Design review of a minibinder against a Cohaesibacter CBS domain-containing protein

Target sequence: MASGIQGIGGTRRRRTMAPSSYQAPRSDGEGKKNMSQDARLAFEKAYSETKVGEILNEKGHQIFAITSSMTLSAAVAELAARKIGNMPVIDTNGGLVGVLSERDIVRATAEIGEEALTHSVSAYMTENPKTCSSDALIVNVMQEMTDGHFRHMPVVDGTRLAGVISIRDIVLHRVTEVEYENLRLKQLMVG

Starting binder sequence: MLEALRARIRERINEGFDNGISIGRTFYEVADEEKIEDEDLQEFFNLFFETYLDVVSERAEEAQQ

Modelled complex:
Amino acid sequence: MASGIQGIGGTRRRRTMAPSSYQAPRSDGEGKKNMSQDARLAFEKAYSETKVGEILNEKGHQIFAITSSMTLSAAVAELAARKIGNMPVIDTNGGLVGVLSERDIVRATAEIGEEALTHSVSAYMTENPKTCSSDALIVNVMQEMTDGHFRHMPVVDGTRLAGVISIRDIVLHRVTEVEYENLRLKQLMVG
Amino acid sequence: MLEALRARIRERINEGFDNGISIGRTFYEVADEEKIEDEDLQEFFNLFFETYLDVVSERAEEAQQ
């Protein structure tokens, strides 16, 4: 079975990050000895400046949300079909009212067995989740998730649910930046 | 333990360079083999990235000679 870890070929690269294809003339070779350190600094700067909205653009704008009145059974089907462990829960006006995770479902079924599946999402969802905006810096969001021991955070802009960001999403973005830098460095190492 | 993981990462990155395997594919293959959980992905990425930079520097020096 093919691995689900293939992050190949997102068409959305960070378009504002240009390759360092030009450099000052190297009359005495000094530029060569700092290439690895320059890459590290550029990578660290890019990470410190990246906003949540950029990650959402990379992963796509499709938002998978469920409603608070949906049965737990229907929600389980949605989580399974999309191979995700967490979904935002919205009310009839589209406002965020909670999140439902695989952990919530495990807890519900451990308490009352399969009967839990006939109950509403609102009975088992986590209320008042922490959220961020598209303008938030991913370094800060990563810290909040790490400190709070949670892996997903709904992204809300004004009244609108804009998406969900996760630890995995941020790491995937960083791996993509390494891939981009690797292509640039291969050009410099012509061998 | 950490030294052993770093050594495996280094070996796999060099194999990827030698065999034309993308660095992204290498990252995920090693993470899967080492059973890295989501909670540990940032720390694993940091180790992987530092190792990657070391390998790149070494190969760049070899190409200059």
């Amino acid at each position: 079975m093919a691995s689900g870890i293939q992050g190949i070929g997102g068409t959305r690269r960070r378009r504002t990050m240009a390759p360092s294809s030009y450099q000052a003339p190297r009359s005495d070779g000094e530029g060569k000895k700092n290439m690895s350190q320059d890459a590290r600094l550029a990578f660290e700067k890019a990470y410190s400046e990246t906003k949540v909205g950029e990650i959402l653009n990379e992963k796509g704008h499709q938002i998978f949300a469920i409603t608070s009145s949906m049965t737990l059974s229907a929600a389980v089907a949605e989580l399974a079909a999309r191979k995700i462990g967490n979904m935002p829960v919205i009310d009839t006006n589209g406002g965020l009212v909670g999140v439902l995770s695989e952990r919530d479902i495990v807890r519900a079924t451990a308490e009352i067995g399969e009967e839990a599946l006939t109950h509403s999402v609102s009975a088992y969802m986590t209320e008042n989740p922490k959220t961020c905006s598209s303008d938030a810096l991913i370094v800060n969001v990563m810290q909040e998730m790490t400190d709070g021991h949670f892996r997903h955070m709904p992204v809300v802009d004004g009244t609108r649910l804009a998406g969900v960001i996760s630890i995995r999403d941020i790491v995937l973005h960083r791996v993509t930046e390494v891939e981009y830098e690797n292509l640039r460095l291969k050009q410099l190492m012509v061998g | 333990m950490l030294e052993a993981l770093r050594a495996r990462i280094r070996e796999r990155i060099n194999e990827g360079f030698d065999n034309g395997i993308s660095i992204g594919r290498t990252f995920y293959e090693v993470a899967d083999e080492e059973k890295i959980e989501d909670e540990d992905l940032q720390e694993f990425f940091n180790l992987f990235f530092e190792t990657y930079l070391d390998v790149v520097s070494e190969r760049a020096e070899e190409a200059q000679q």

All structures and effects on binding described here were computed, and none was measured in an experiment.

1. The first trial combined G24→A, F27→Q and L41→Y in the binder. In helix 2, G24 had made a backbone hydrogen bond to target E179 and F27 had rested on target V171 and V175, while L41 in helix 3 had met target R168 and V171. The set was predicted to impair binding severely. No reliable pose emerged, so the contacts could not explain why, though lost hydrophobic packing and crowding were both plausible.

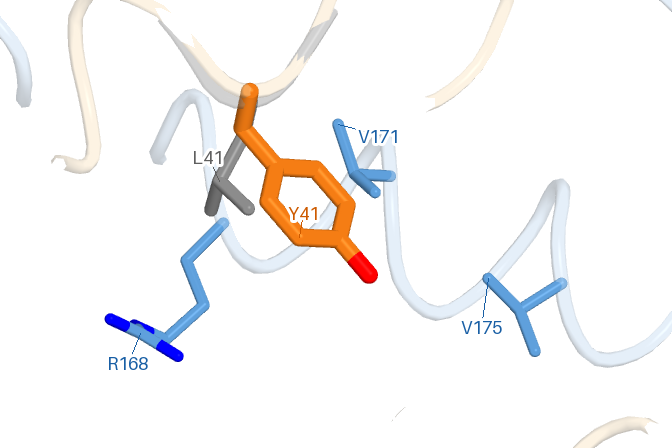
L41→Y near target R168, V171 and V175, with the variant laid onto the parent's pose (old side chain gray, new one orange, target residues blue). In every panel, a dashed line is a polar contact in that particular model; a bond that most other predictions lack is treated as absent in the text.

2. F17→Y, E50→V and Y52→R altered binder helices 1 and 3. F17 had touched target N182 and K186, E50 had formed a salt bridge with target R40, and Y52 had lain against target V178 and N182, bonding to the latter's backbone. Predicted binding was greatly impaired. Y17 and R52 hydrogen-bonded to N182, but the salt bridge disappeared and the binder shifted, losing packing at its I23 and V56. These losses probably outweighed the new bonds.

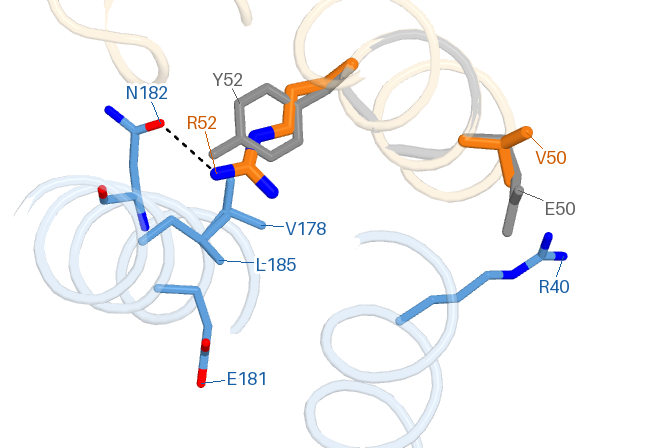
Y52→R and E50→V near target R40, V178 and N182, with the old binder laid onto the new pose.

3. Q42→E replaced a helix 3 glutamine that had hydrogen-bonded to target Y47 and touched target M142. Predicted binding was essentially unchanged, and the starting design remained the parent sequence. In a shifted pose, E42 kept only the M142 contact, suggesting that the bond to Y47 contributed little.

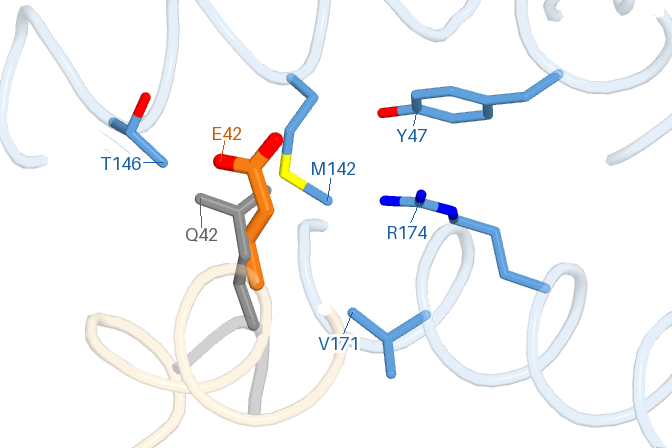
Q42→E with target Y47, M142 and T146.

4. Y28→D, Y52→M and A63→G were tried together. Binder Y28, in helix 2, had contacted target I5 and L172, Y52 had engaged target V178 and N182, and A63 had grazed target M189. The combination was predicted to impair binding heavily. The binder moved, with D28 hardly reaching L172, M52 retaining only V178 and G63 making no lasting contact. Removing two aromatic rings was a likely cause, although glycine can also weaken a helix.

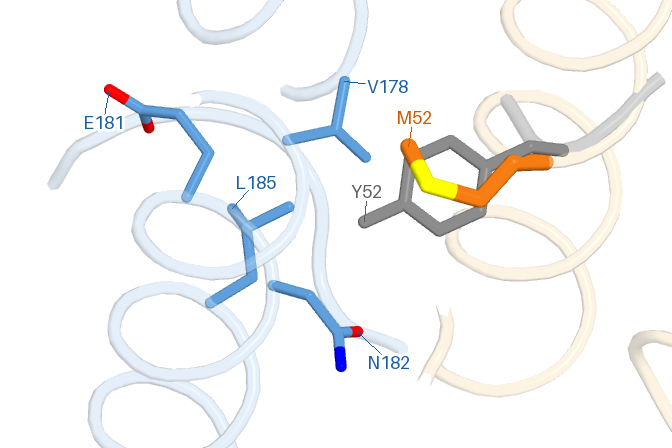
Y52→M with target V178, E181, N182 and L185.

5. S57→D changed a helix 3 serine that had hydrogen-bonded to target S36. This substitution was predicted to improve binding and entered the parent sequence. D57 bonded to both the side chain and backbone of S36 and packed against it, while binder Y28 gained contact with target V175. Aspartate can accept several hydrogen bonds, which may have anchored this end of the helix more firmly in this pose.

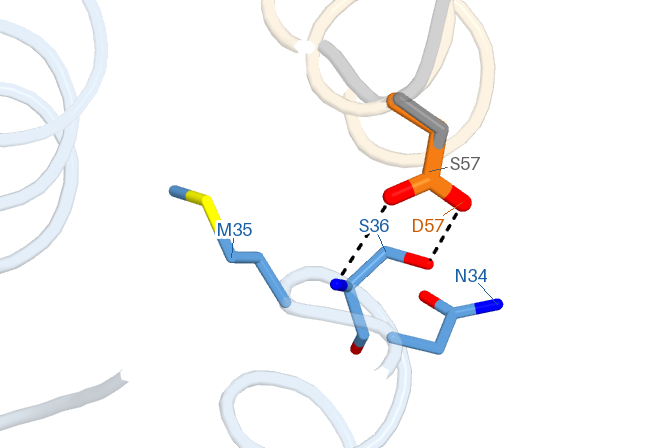
S57→D with target N34, M35 and S36.

6. F45→D, Y52→V and L53→W all fell in binder helix 3. F45 had sat among target V171, R174, V175 and V178, Y52 against target V178 and N182, and L53 against target S36 and R40. A large impairment of binding was predicted. The variant could not be placed reliably, leaving the cause uncertain, but a carboxylate among valines would be costly to bury.

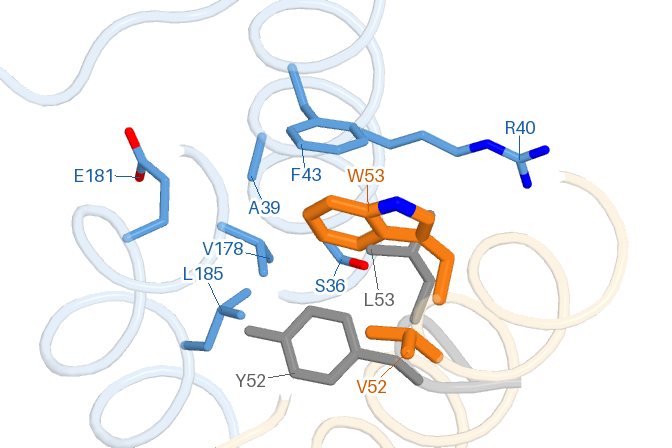
L53→W and Y52→V with target S36, R40, F43 and V178.

7. D38→G, L41→T and F45→L changed the early turns of helix 3. Binder D38 had formed a salt bridge with target R168, L41 had touched target R168 and V171, and F45 had covered the target's valine patch. These substitutions were predicted to impair binding sharply. Again there was no dependable pose to inspect. The three smaller residues may have surrendered too much packing and charge pairing at once.

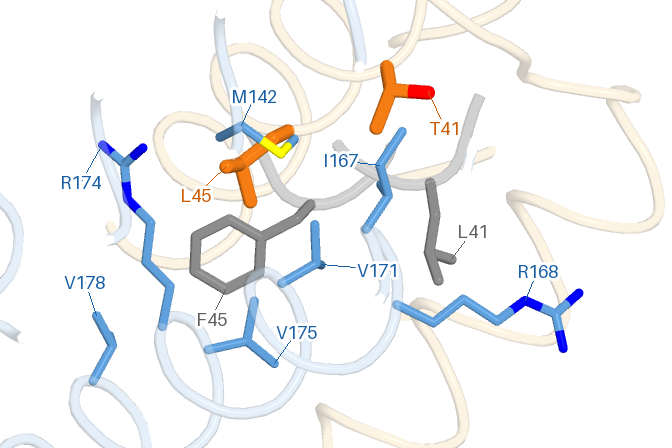
F45→L and L41→T with target R168, V171, V175 and V178.

8. F17→Y was tested alone, where the binder's phenylalanine had contacted target N182, K186 and M189. It made no appreciable difference to predicted binding and was not kept. Y17 added a hydrogen bond to N182 but no longer touched M189, so gain and loss may have cancelled.

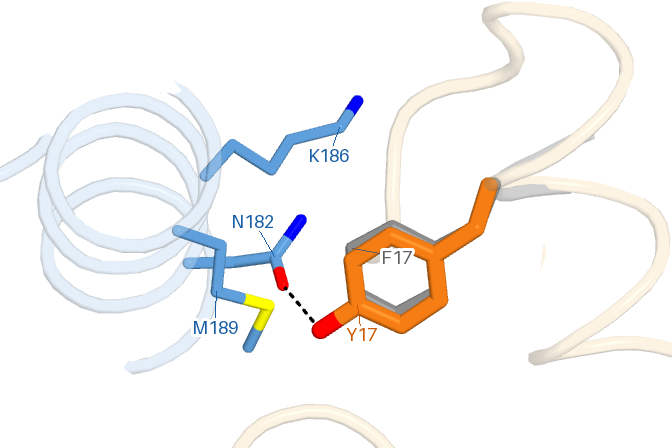
F17→Y with target N182, K186 and M189.

9. F27→P, D57→N and E61→L came next. Binder F27 had lain on target V171 and V175, D57 had bonded twice to target S36, and E61 had brushed target K32. Modelled binding was strongly impaired. P27 still met both valines, N57 kept one bond and L61 leaned on K32. However, the pose shifted, and despite some new helix 2 contacts, binder F17 left target N182 and K186. Proline may have distorted helix 2, though its effect was not isolated.

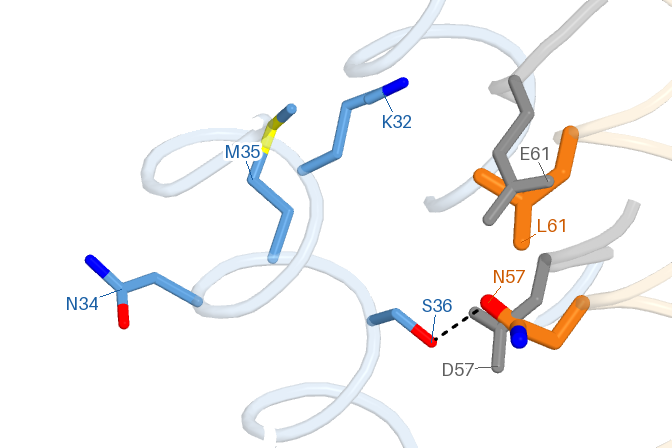
D57→N and E61→L with target K32 and S36.

10. A7→E changed a helix 1 residue that had made no persistent contact with the target. Predicted binding stayed about level, and the parent sequence was retained. E7 likewise made no lasting contact, which probably explained the tolerance.

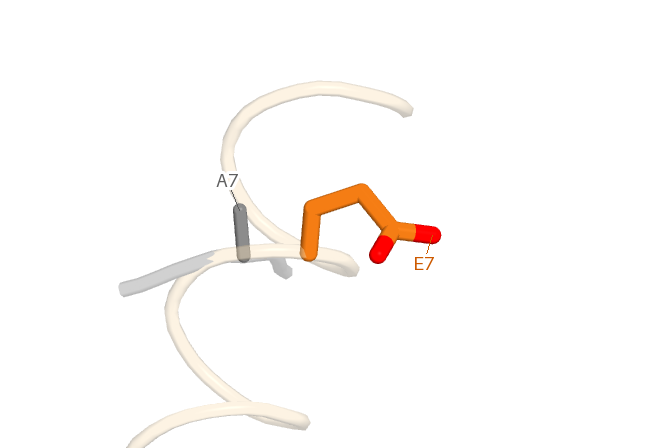
A7→E, with no target residue close enough to be drawn.

11. L41→M exchanged the binder leucine lying against target R168 and V171. The substitution was predicted to impair binding. M41 held V171 but lost R168, suggesting that branched leucine fitted this site better than a flexible, unbranched chain of similar hydrophobicity.

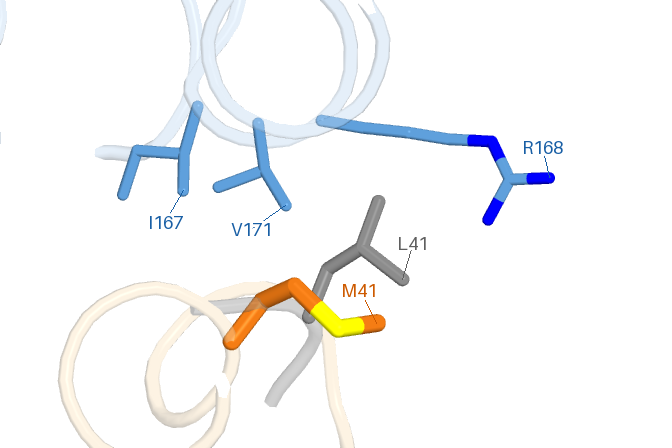
L41→M with target I167, R168 and V171.

12. G24→D added a side chain where the backbone of binder helix 2 had hydrogen-bonded to target E179. Impaired binding was predicted. The bond disappeared, and D24 pressed against E179, where the two negative charges probably repelled each other.

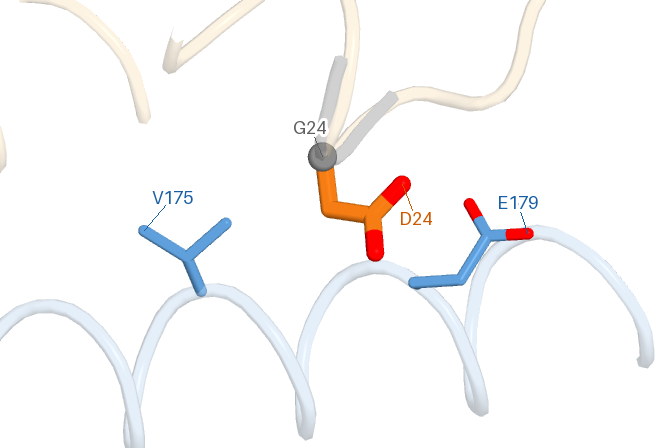
G24→D with target V175 and E179.

13. E39→D, Y52→F and D57→E were combined in helix 3. Binder E39 had paired with target R151, Y52 had touched target V178 and bonded to target N182, and D57 had held target S36. Together they were predicted to impair binding greatly. In a shifted pose, D39 kept the salt bridge, F52 packed without a hydrogen bond, and E57 bonded to S36 but no longer to its backbone. The missing bonds may have mattered, but no single substitution could be blamed.

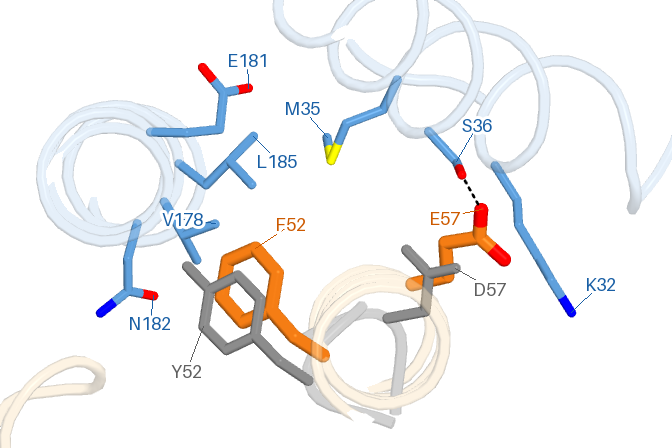
Y52→F and D57→E with target K32, S36, V178, N182 and L185.

14. F17→Y, F49→Y and A60→L spanned binder helices 1 and 3. F17 had touched target N182, K186 and M189, F49 had met target F43 and V178, and A60 had reached only target M189. The trio was predicted to improve binding, and this variant became the parent sequence. Both tyrosines kept their packing and added hydrogen bonds, Y17 to N182 and Y49 to target E181. L60 extended to target K32 and L188, while binder Y52 traded a bond to N182 for one to E181. Since F17→Y alone had been neutral, the gain plausibly involved Y49, L60 or their combination with it.

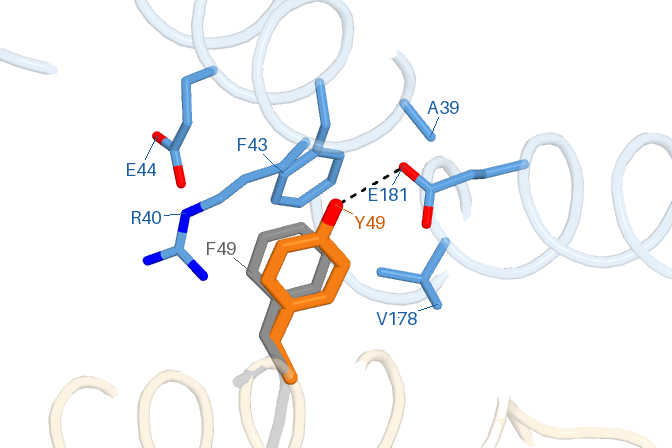
F49→Y with target F43, V178 and E181.

15. D57→T replaced the binder aspartate, which in the new parent sequence had made just one hydrogen bond to target S36. Predicted binding was about the same, and D57 stayed. T57 preserved that bond, suggesting that a negative charge was not required here.

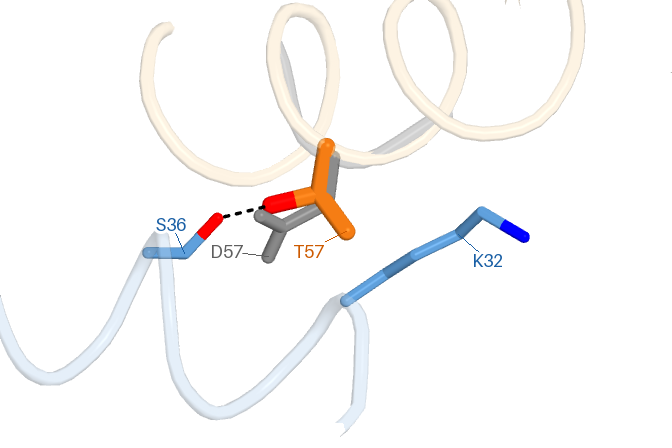
D57→T near target K32 and S36, with the old binder laid onto the new pose.

The best design came from trial 14 and carried F17→Y, F49→Y, S57→D and A60→L. It was predicted to bind far better than the starting design, with a confidently modelled interface.

Final binder sequence: MLEALRARIRERINEGYDNGISIGRTFYEVADEEKIEDEDLQEFFNLFYETYLDVVDERLEEAQQ

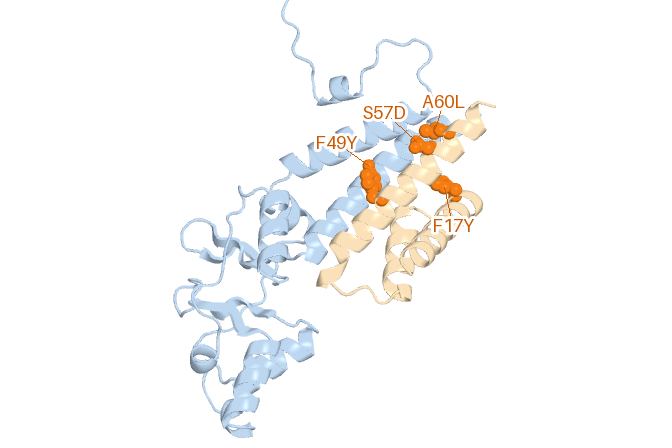
The whole final complex, with the target pale blue, the binder pale orange and side chains that differ from the start as orange spheres.

Overall, the predictions favored hydrophobic cover for target F43, V171, L172, V175 and V178, supplied by binder I23, F27, Y28, L41, F45, Y49 and Y52. Leucine was preferred to methionine at 41, while support for the other positions came from contacts or combined substitutions. Beside this patch, the favored design used tyrosines at 17, 49 and 52 to both pack and hydrogen-bond around target E181 and N182, and leucine at 60 to reach target K32, L188 and M189.

At the edges, it kept acidic binder residues at 38, 39 and 50 opposite target R168, R151 and R40, glycine at 24 beside target E179, and a short hydrogen-bonding side chain at 57 for target S36, with aspartate and threonine faring alike. The predictions argued against an acid at binder position 24, and against combinations that put proline in helix 2, made the central hydrophobic residues smaller or polar, or replaced Y52.